How does an antibody hold a patch where positive and negative side chains crowd together, with hydrophobic groups and a stretch of loop backbone close by? Such a site is found on our target, a bacterial DUF2007 domain-containing protein.

Target sequence: MQTYMAHDSIITIRTFNNLAEASIIQNKLANEGIESFIENENVMGLNPSGGVELKVLAQDERSARLIVEE

Starting antibody Fv: VH: QVQLVQSGAEVKKPGASVKVSCKASGYTFTDYYMNWVRQAPGQGLEWMGEIQIKKDIIYYDEKFQGRVTMTRDTSISTAYMELSRLRSDDTAVYYCARSGETLEDKMAYWGQGTTVTVSS VL: DIQMTQSPSFLSASVGDRVTITCRASQSILKGVAWYQQKPEKAPKRLIYKASNLASGVPSRFSGSGSGTEFTLTISSLQPEDFATYYCQQLFGALLTFGQGTKLEIK

The two are predicted to dock like this:
Amino acid sequence: MQTYMAHDSIITIRTFNNLAEASIIQNKLANEGIESFIENENVMGLNPSGGVELKVLAQDERSARLIVEE
Amino acid sequence: QVQLVQSGAEVKKPGASVKVSCKASGYTFTDYYMNWVRQAPGQGLEWMGEIQIKKDIIYYDEKFQGRVTMTRDTSISTAYMELSRLRSDDTAVYYCARSGETLEDKMAYWGQGTTVTVSS
Amino acid sequence: DIQMTQSPSFLSASVGDRVTITCRASQSILKGVAWYQQKPEKAPKRLIYKASNLASGVPSRFSGSGSGTEFTLTISSLQPEDFATYYCQQLFGALLTFGQGTKLEIK
């Protein structure tokens, strides 16, 4: 029937250089009622900019992308 | 040049299934999504669903839940829509349309349409 | 689900007229709207994306406006080749709902 339903999947809508930028956008999404998740990857001995991923449920992808494009 | 070429017209009896193909060319197939839209004679456009080619994530209209299956074969750049347990009111032209992440990429390119006729 | 209600359903106008077609969303969709033209027995052709951006190859007499819940498609000077049915579509939600269409006939 189906491989994945949109409501069962989490997708990355944007990658940021740092946590502060991601958090600003996460707050913007929250104000619109969209739940989001920040995943940050640290390199041992270093905390590089970039690779901070902002994720949403796939069912929110389109609305989230519109809000982020602002 | 982006091109979507659909399979030919189909005549089916009620209760059968139909599988329409949409062969893509002129772009990287896995970078985009495929939408399916139908239009009954004299009626408006009805969105059926979208498949994200790379992740195989599907959005579909619940009107078709349990009857529609959207798939793809990345080795031949082809998307498929299968509709089962056909009824006479499934008689329509079925279109594929390419979409992507951005609104600029959404449904800018359409296939030529596939006429499916369901009659006793 | 997000409902898209077009008005009018049918419109008759003369060459040279300014024509406006309205689409209303059942909730705010920001600028998540596209407009399509469809001629008989042809696939739809996208005219406008993101409420107001003209698609490539579309004549400049077509324009779109709106944000939130109310959107318009305007043809500034109607040409004979503009006889067609016009659809709006919301691209904000998980379903990509079309309006019911506006049939434009040239007098």
């Amino acid at each position: 029937m189906q491989t994945y339903m949109a409501h069962d999947s989490i997708i990355t809508i944007r990658t940021f250089n740092n946590l502060a930028e991601a958090s600003i956008i996460q707050n913007k999404l929250a104000n619109e009622g969209i739940e989001s998740f920040i995943e940050n990857e640290n390199v041992m001995g270093l905390n590089p900019s970039g690779g901070v991923e902002l994720k949403v449920l796939a069912q929110d992808e389109r609305s989230a992308r519109l809000i982020v494009e602002e | 040049q982006v091109q979507l070429v659909q399979s030919g017209a189909e005549v089916k009896k009620p209760g059968a299934s139909v599988k329409v193909s949409c062969k893509a060319s002129g772009y990287t197939f896995t970078d985009y999504y495929m939408n399916w839209v139908r239009q009954a004679p004299g009626q408006g456009l009805e969105w059926m669903g979208e498949i994200q080619i790379k992740k195989d994530i599907i959005y579909y209209d619940e009107k078709f839940q349990g009857r529609v299956t959207m798939t793809r074969d990345t080795s031949i750049s082809t998307a498929y829509m299968e509709l089962s347990r056909l009824r006479s009111d499934d008689t329509a032209v079925y279109y594929c349309a390419r979409s992507g992440e951005t609104l600029e990429d959404k449904m800018a390119y359409w296939g030529q349409g596939t006429t499916v006729t369901v009659s006793s | 689900d997000i409902q898209m209600t077009q008005s009018p359903s049918f419109l008759s106008a003369s060459v040279g007229d300014r024509v406006t077609i309205t689409c209303r969303a059942s909730q705010s969709i920001l600028k998540g709207v596209a407009w399509y033209q469809q001629k008989p027995e042809k696939a739809p052709k996208r005219l406008i994306y993101k409420a107001s951006n003209l698609a490539s190859g579309v004549p400049s007499r077509f324009s779109g406006s709106g944000s939130g819940t109310e959107f318009t498609l305007t043809i500034s000077s109607l040409q004979p080749e503009d006889f067609a049915t016009y659809y709006c579509q919301q691209l904000f939600g998980a379903l990509l709902t079309f309006g019911q269409g506006t049939k434009l006939e040239i007098k």

Every structure here is predicted, and effects on binding are computed from those models rather than measured. Numbering is sequential along each chain. Antibody residues are marked VH or VL; unmarked residues belong to the target.

Problem: What do VH K55Y and VH E101P do to the starting design?

Solution: Computed binding hardly moves, and neither is kept. VH Lys55 only grazes the target, and tyrosine finds no lasting contact. VH Pro101 trades glutamate's packing and salt bridge with Arg65 for a backbone hydrogen bond.

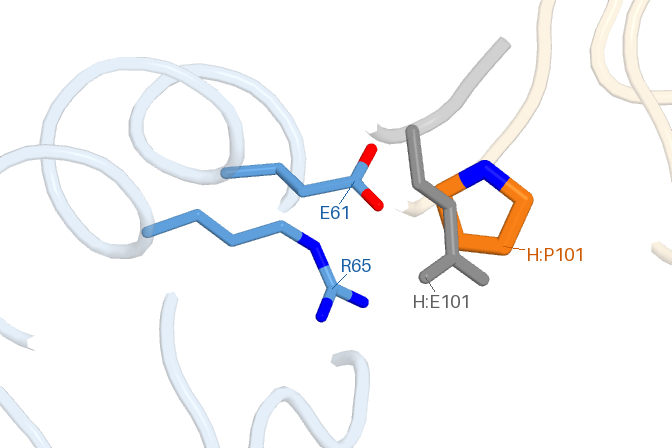
VH E101P is shown near Glu61 and Arg65, with the old side chain gray, the new one orange and target residues blue. These views use one predicted model apiece and draw its polar contacts as dashes; the text counts only contacts that most of the models share.

Problem: What about VH Y59V, in CDR-H2?

Solution: It brings a predicted gain and becomes the working design. Tyrosine packs against Ala6 and Ala58 and hydrogen-bonds to Glu61 and the Ala58 backbone; valine merely brushes Ala6. VH Tyr33 now packs against Glu61, though VH Gln52 loses its bond there. The contacts do not readily explain the gain.

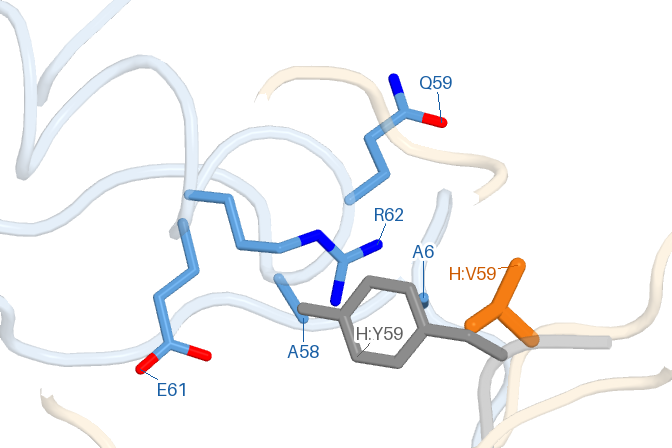
VH Y59V is shown with Ala6, Ala58 and Glu61.

Problem: How do VH I58Y and VH L103V fare together?

Solution: The mutant underperforms in silico. VH Ile58 pairs its backbone with those of Tyr4 and Ala6, whereas tyrosine rests against Met5 instead. VH Val103 keeps the Leu66 contact and adds Arg65 and Glu69. The lost backbone pairing may be the cost, but neither mutation is tested alone.

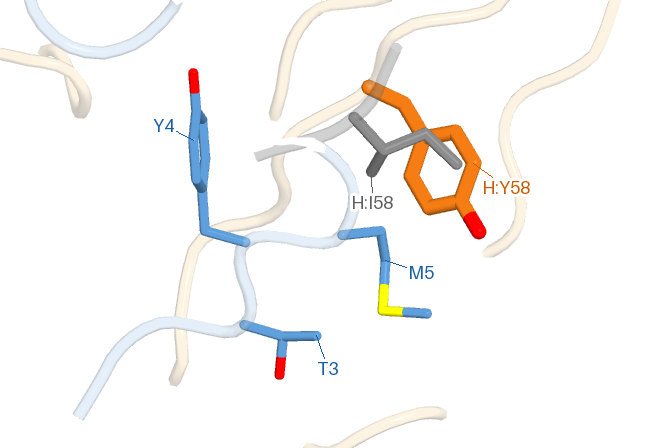
VH I58Y is shown beside Thr3, Tyr4 and Met5.

Problem: Suppose we combine VH D56T with VL A94Q?

Solution: The predicted loss is large. Beforehand, VH Asp56 hydrogen-bonds to Thr3 and the Tyr4 backbone, while VL Ala94 lies against Gln59 and bonds to Arg62 through its backbone. The mutant cannot be placed reliably on the target, leaving the cause open.

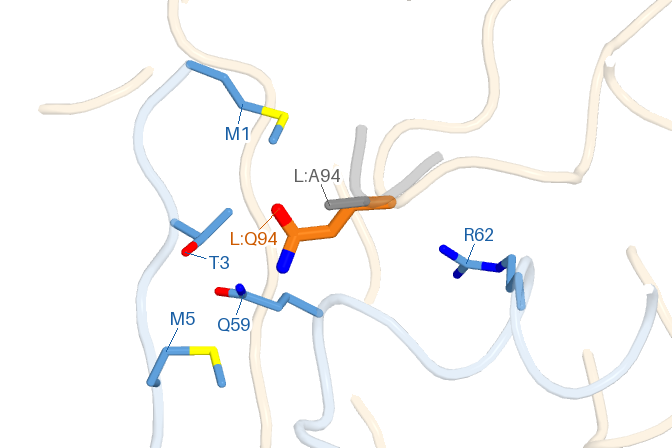
VL A94Q is shown with Met5, Gln59 and Arg62.

Problem: What does an aromatic ring do in CDR-L1, as VL L30Y?

Solution: Computed binding goes down. Leucine sits against Leu66, Ile67 and Glu70. Tyrosine leaves Leu66 and hydrogen-bonds to Glu32, the pose shifts, and VH Tyr33 loses Glu61. The larger ring may gain its new contact by displacing the antibody.

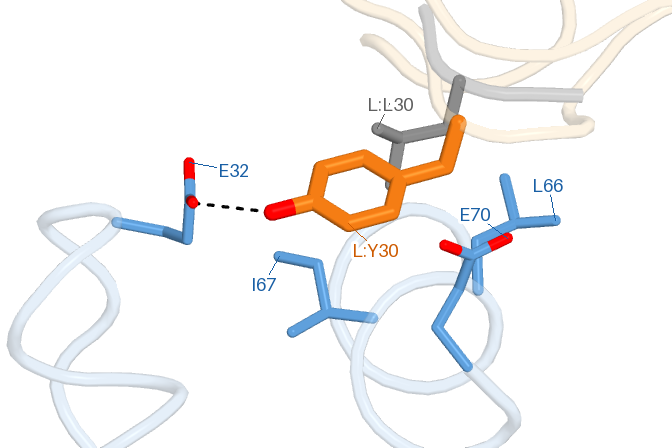
VL L30Y is shown among Glu32, Leu66, Ile67 and Glu70.

Problem: And VH E101S, in CDR-H3?

Solution: This is expected to hurt. The salt bridge to Arg65 gives way to a backbone hydrogen bond, and VH Ile58 loses its pairing with Tyr4. The earlier mutant with proline here gives up the same bridge without a net penalty, so charge alone seems an incomplete explanation.

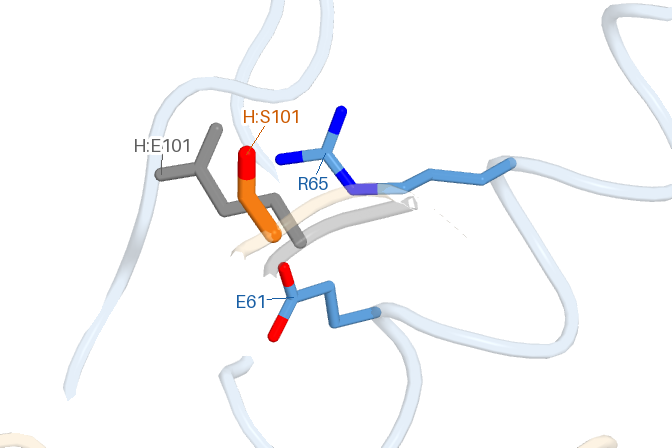
VH E101S is shown with Glu61 and Arg65.

Problem: What follows from adding a hydroxyl with VL F92Y?

Solution: The prediction is essentially unchanged, and phenylalanine stays. Both rings lie against Ser63 and Leu66, and both residues make a backbone hydrogen bond to Ser63. The hydroxyl apparently adds little.

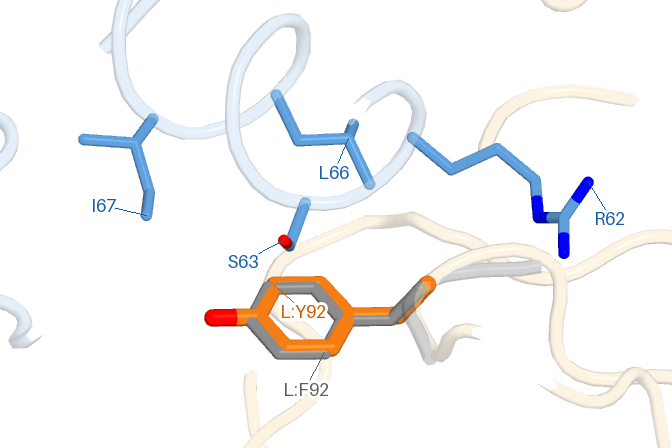
VL F92Y is shown beside Ser63 and Leu66.

Problem: What happens when VH K106Q removes a charge from CDR-H3?

Solution: Computed binding goes up, and the mutation joins the working design. Lysine lies against the likewise positive Arg62; neutral glutamine hydrogen-bonds to it, plausibly relieving repulsion. VH Gln52 also regains Glu61, although VL Gly93 and VL Ala94 lose their backbone bonds to Arg62.

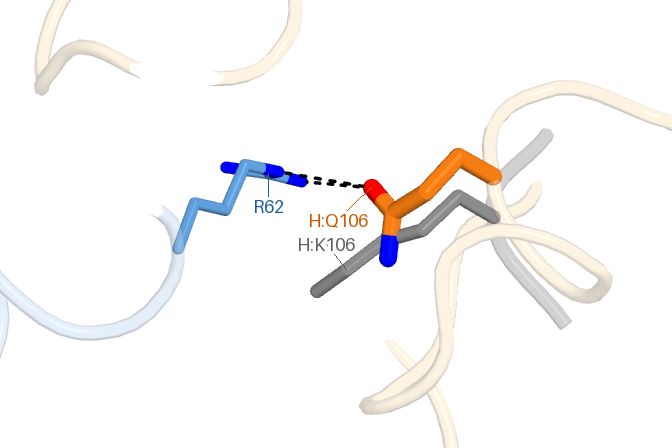
VH K106Q is shown with Arg62.

Problem: How does glutamine do in CDR-L3, as VL F92Q?

Solution: It is computed to be strongly unfavorable. No dependable pose emerges. A flexible polar side chain probably cannot replace the ring's packing against Ser63 and Leu66.

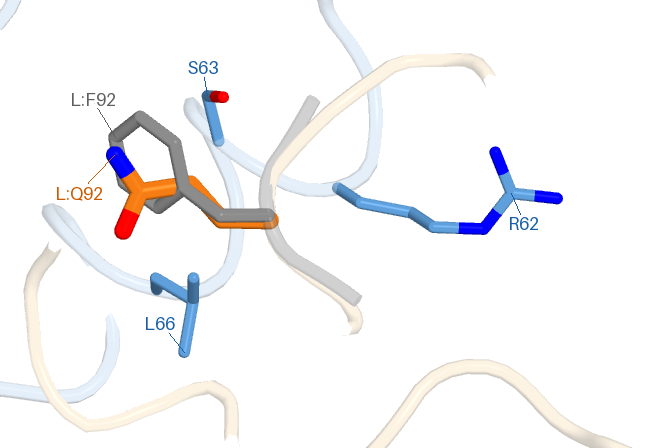
VL F92Q is shown with Arg62, Ser63 and Leu66.

Problem: And a hydrophobic replacement, VL F92L?

Solution: Computed binding falls sharply, and the complex again cannot be modelled with confidence. Since tyrosine is tolerated, the surface at Ser63 and Leu66 seems to favor a broad, flat ring over hydrophobicity alone.

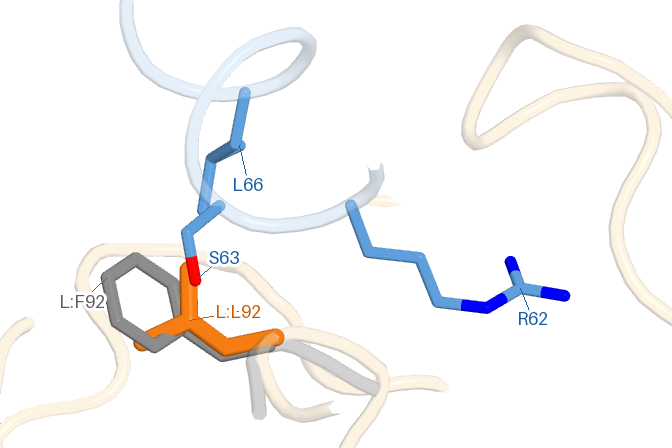
VL F92L is shown with Arg62, Ser63 and Leu66.

Problem: What if CDR-H3 takes both VH L103P and VH Q106G?

Solution: The pair outperforms the working design in silico, and both are carried forward. VH Pro103 lies against Glu61 and Arg62, whereas leucine touches Leu66. VH Gly106 gives up the hydrogen bond to Arg62. VH Thr102 now meets Arg65 and VH Glu104 meets both arginines, while VH Glu101 loses its salt bridge. Rigid proline and flexible glycine may together let the loop settle more closely.

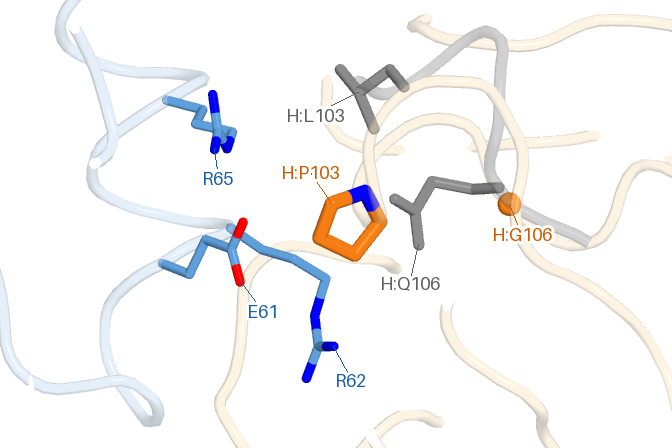
VH L103P and VH Q106G are shown with Glu61, Arg62 and Arg65, the old binder laid onto the new pose.

Problem: What do you expect from VL K50R with VL F92P?

Solution: The result is a predicted loss. VL Arg50 keeps lysine's salt bridge to Glu69, and VL Pro92 still touches Ser63 and Leu66, but VL Ala94 loses Gln59 and Arg62. Proline may distort CDR-L3, though its effect cannot be separated from arginine's.

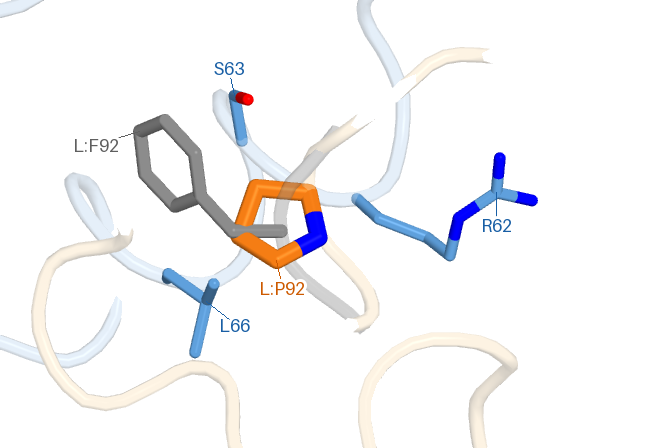
VL F92P is shown near Arg62, Ser63 and Leu66.

Problem: How about VH Y33P with VL F92T?

Solution: Together they are expected to hurt badly. VH Pro33 loses tyrosine's hydrogen bond to Glu61. VL Thr92 retains contact with Ser63 and Leu66 but not the backbone bond, and VH Asp56 lets go of Thr3 and Tyr4. Either mutation could be responsible.

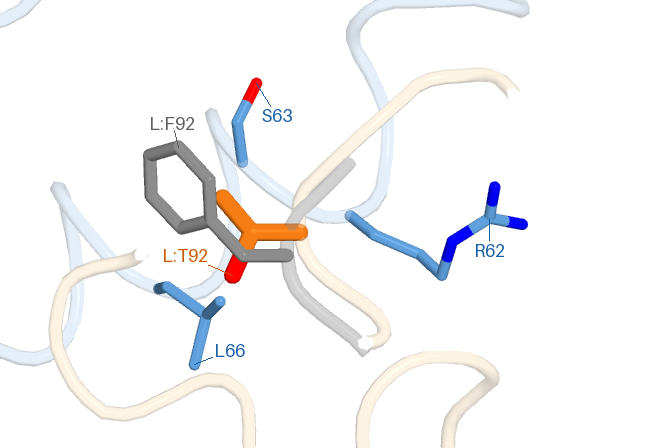
VL F92T is shown near Arg62, Ser63 and Leu66.

Problem: What comes of two leucines, VH I58L and VH P103L?

Solution: They are computed to be unfavorable. VH Leu58 keeps the backbone bond to Ala6 but drops the one to Tyr4. VH Leu103 touches the same residues as proline, yet VH Thr102 leaves Arg65. Either loop may be less well shaped for its site.

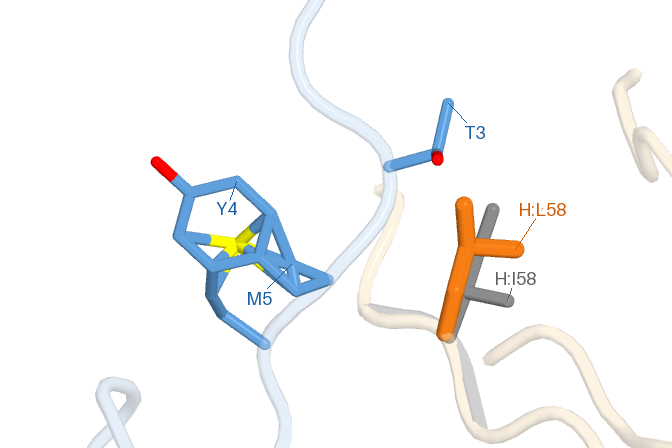
VH I58L is shown with Thr3, Tyr4 and Met5.

Problem: What does reversing a charge with VH D56R do?

Solution: Computed binding holds level, and aspartate stays. Arginine gives up the hydrogen bonds to Thr3 and Tyr4 and only skims Tyr4, suggesting that these particular bonds are dispensable.

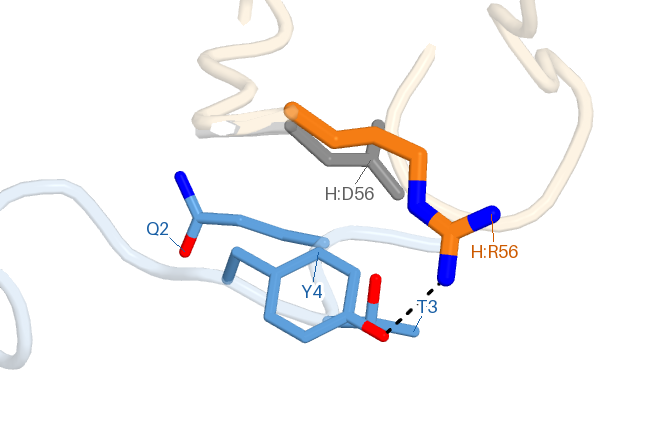
VH D56R is shown with Gln2, Thr3 and Tyr4.

Problem: And a smaller, polar side chain through VL L96T?

Solution: It is neutral in silico and is not adopted. Leucine rests against Arg62, which threonine scarcely reaches. VL Leu91 picks up contact with that arginine, perhaps compensating.

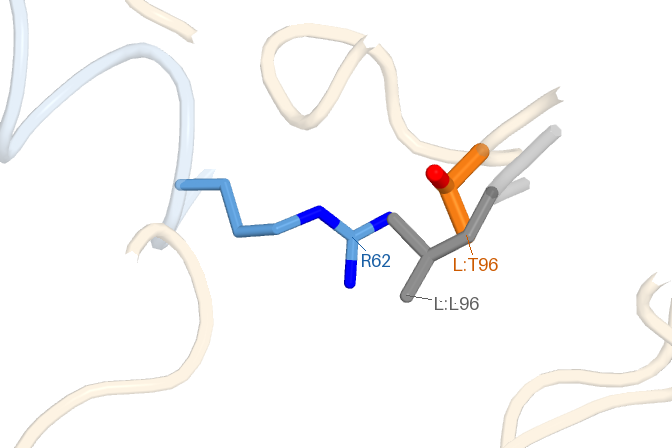
VL L96T is shown beside Arg62.

Problem: What if VH T102D adds an acid to CDR-H3?

Solution: No clear change is predicted, so threonine remains. Aspartate keeps the packing against Arg65 and adds a salt bridge to it, as does VH Glu104. However, the new acid also sits near Glu69, where repulsion may cancel the benefit.

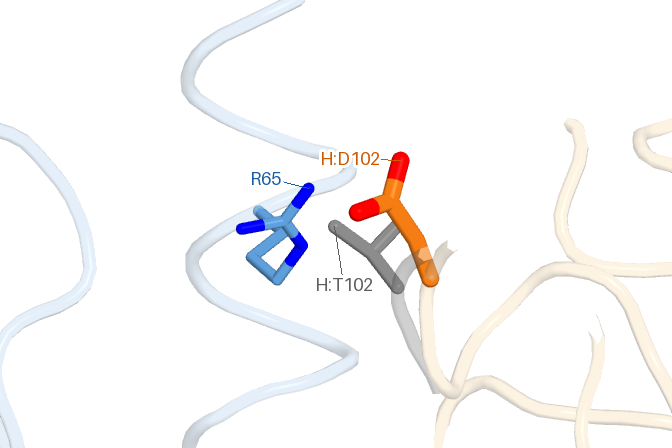
VH T102D is shown beside Arg65.

Problem: How do VL K31M and VL L96D fare?

Solution: Computed binding drops steeply. VL Met31, like lysine, hardly reaches Leu66. VL Asp96 replaces packing against Arg62 with a salt bridge, while VH Ile57 loses Ala58 and VH Thr102 loses Arg65. Stripping water from the carboxylate may cost more than the bridge repays, though the pair does not isolate that effect.

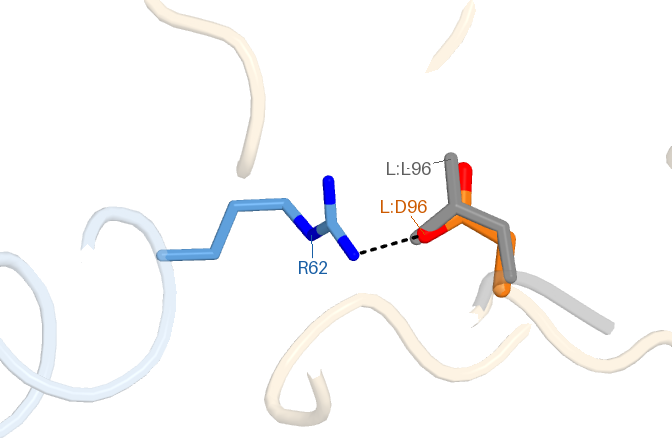
VL L96D is shown with Arg62.

The best design overall carries VH Y59V, VH L103P and VH K106G, with the glycine reached by way of glutamine. It far outperforms the start in silico, and its predicted interface is moderately confident.

Final design: VH: QVQLVQSGAEVKKPGASVKVSCKASGYTFTDYYMNWVRQAPGQGLEWMGEIQIKKDIIVYDEKFQGRVTMTRDTSISTAYMELSRLRSDDTAVYYCARSGETPEDGMAYWGQGTTVTVSS VL: DIQMTQSPSFLSASVGDRVTITCRASQSILKGVAWYQQKPEKAPKRLIYKASNLASGVPSRFSGSGSGTEFTLTISSLQPEDFATYYCQQLFGALLTFGQGTKLEIK

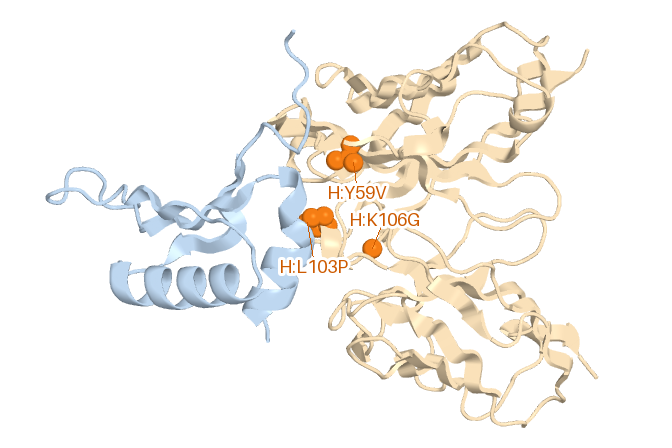
The final complex is shown with the target pale blue, the binder pale orange and side chains that differ from the start as orange spheres.

So what does this target want? Along its helix, the predictions favor an aromatic ring at VL 92 against Ser63 and Leu66, and leucine over tyrosine at VL 30. At its loop, they favor keeping VH Ile58, whose backbone pairs with Tyr4 and Ala6, and valine over tyrosine at VH 59. Around Glu61, Arg62 and Arg65, they favor a closely packed CDR-H3 with VH Pro103 and VH Gly106 together. The best model also retains polar links from VH Tyr33 to Glu61, VH Glu50 to Arg62 and VL Lys50 to Glu69, though none is tested alone.

The predictions argue against a lysine beside Arg62, a nonaromatic residue at VL 92, and disturbing the backbone pairing of VH Ile58. They also give little reason to add acids simply because arginines are near: neither mutant that introduces an aspartate salt bridge improves computed binding.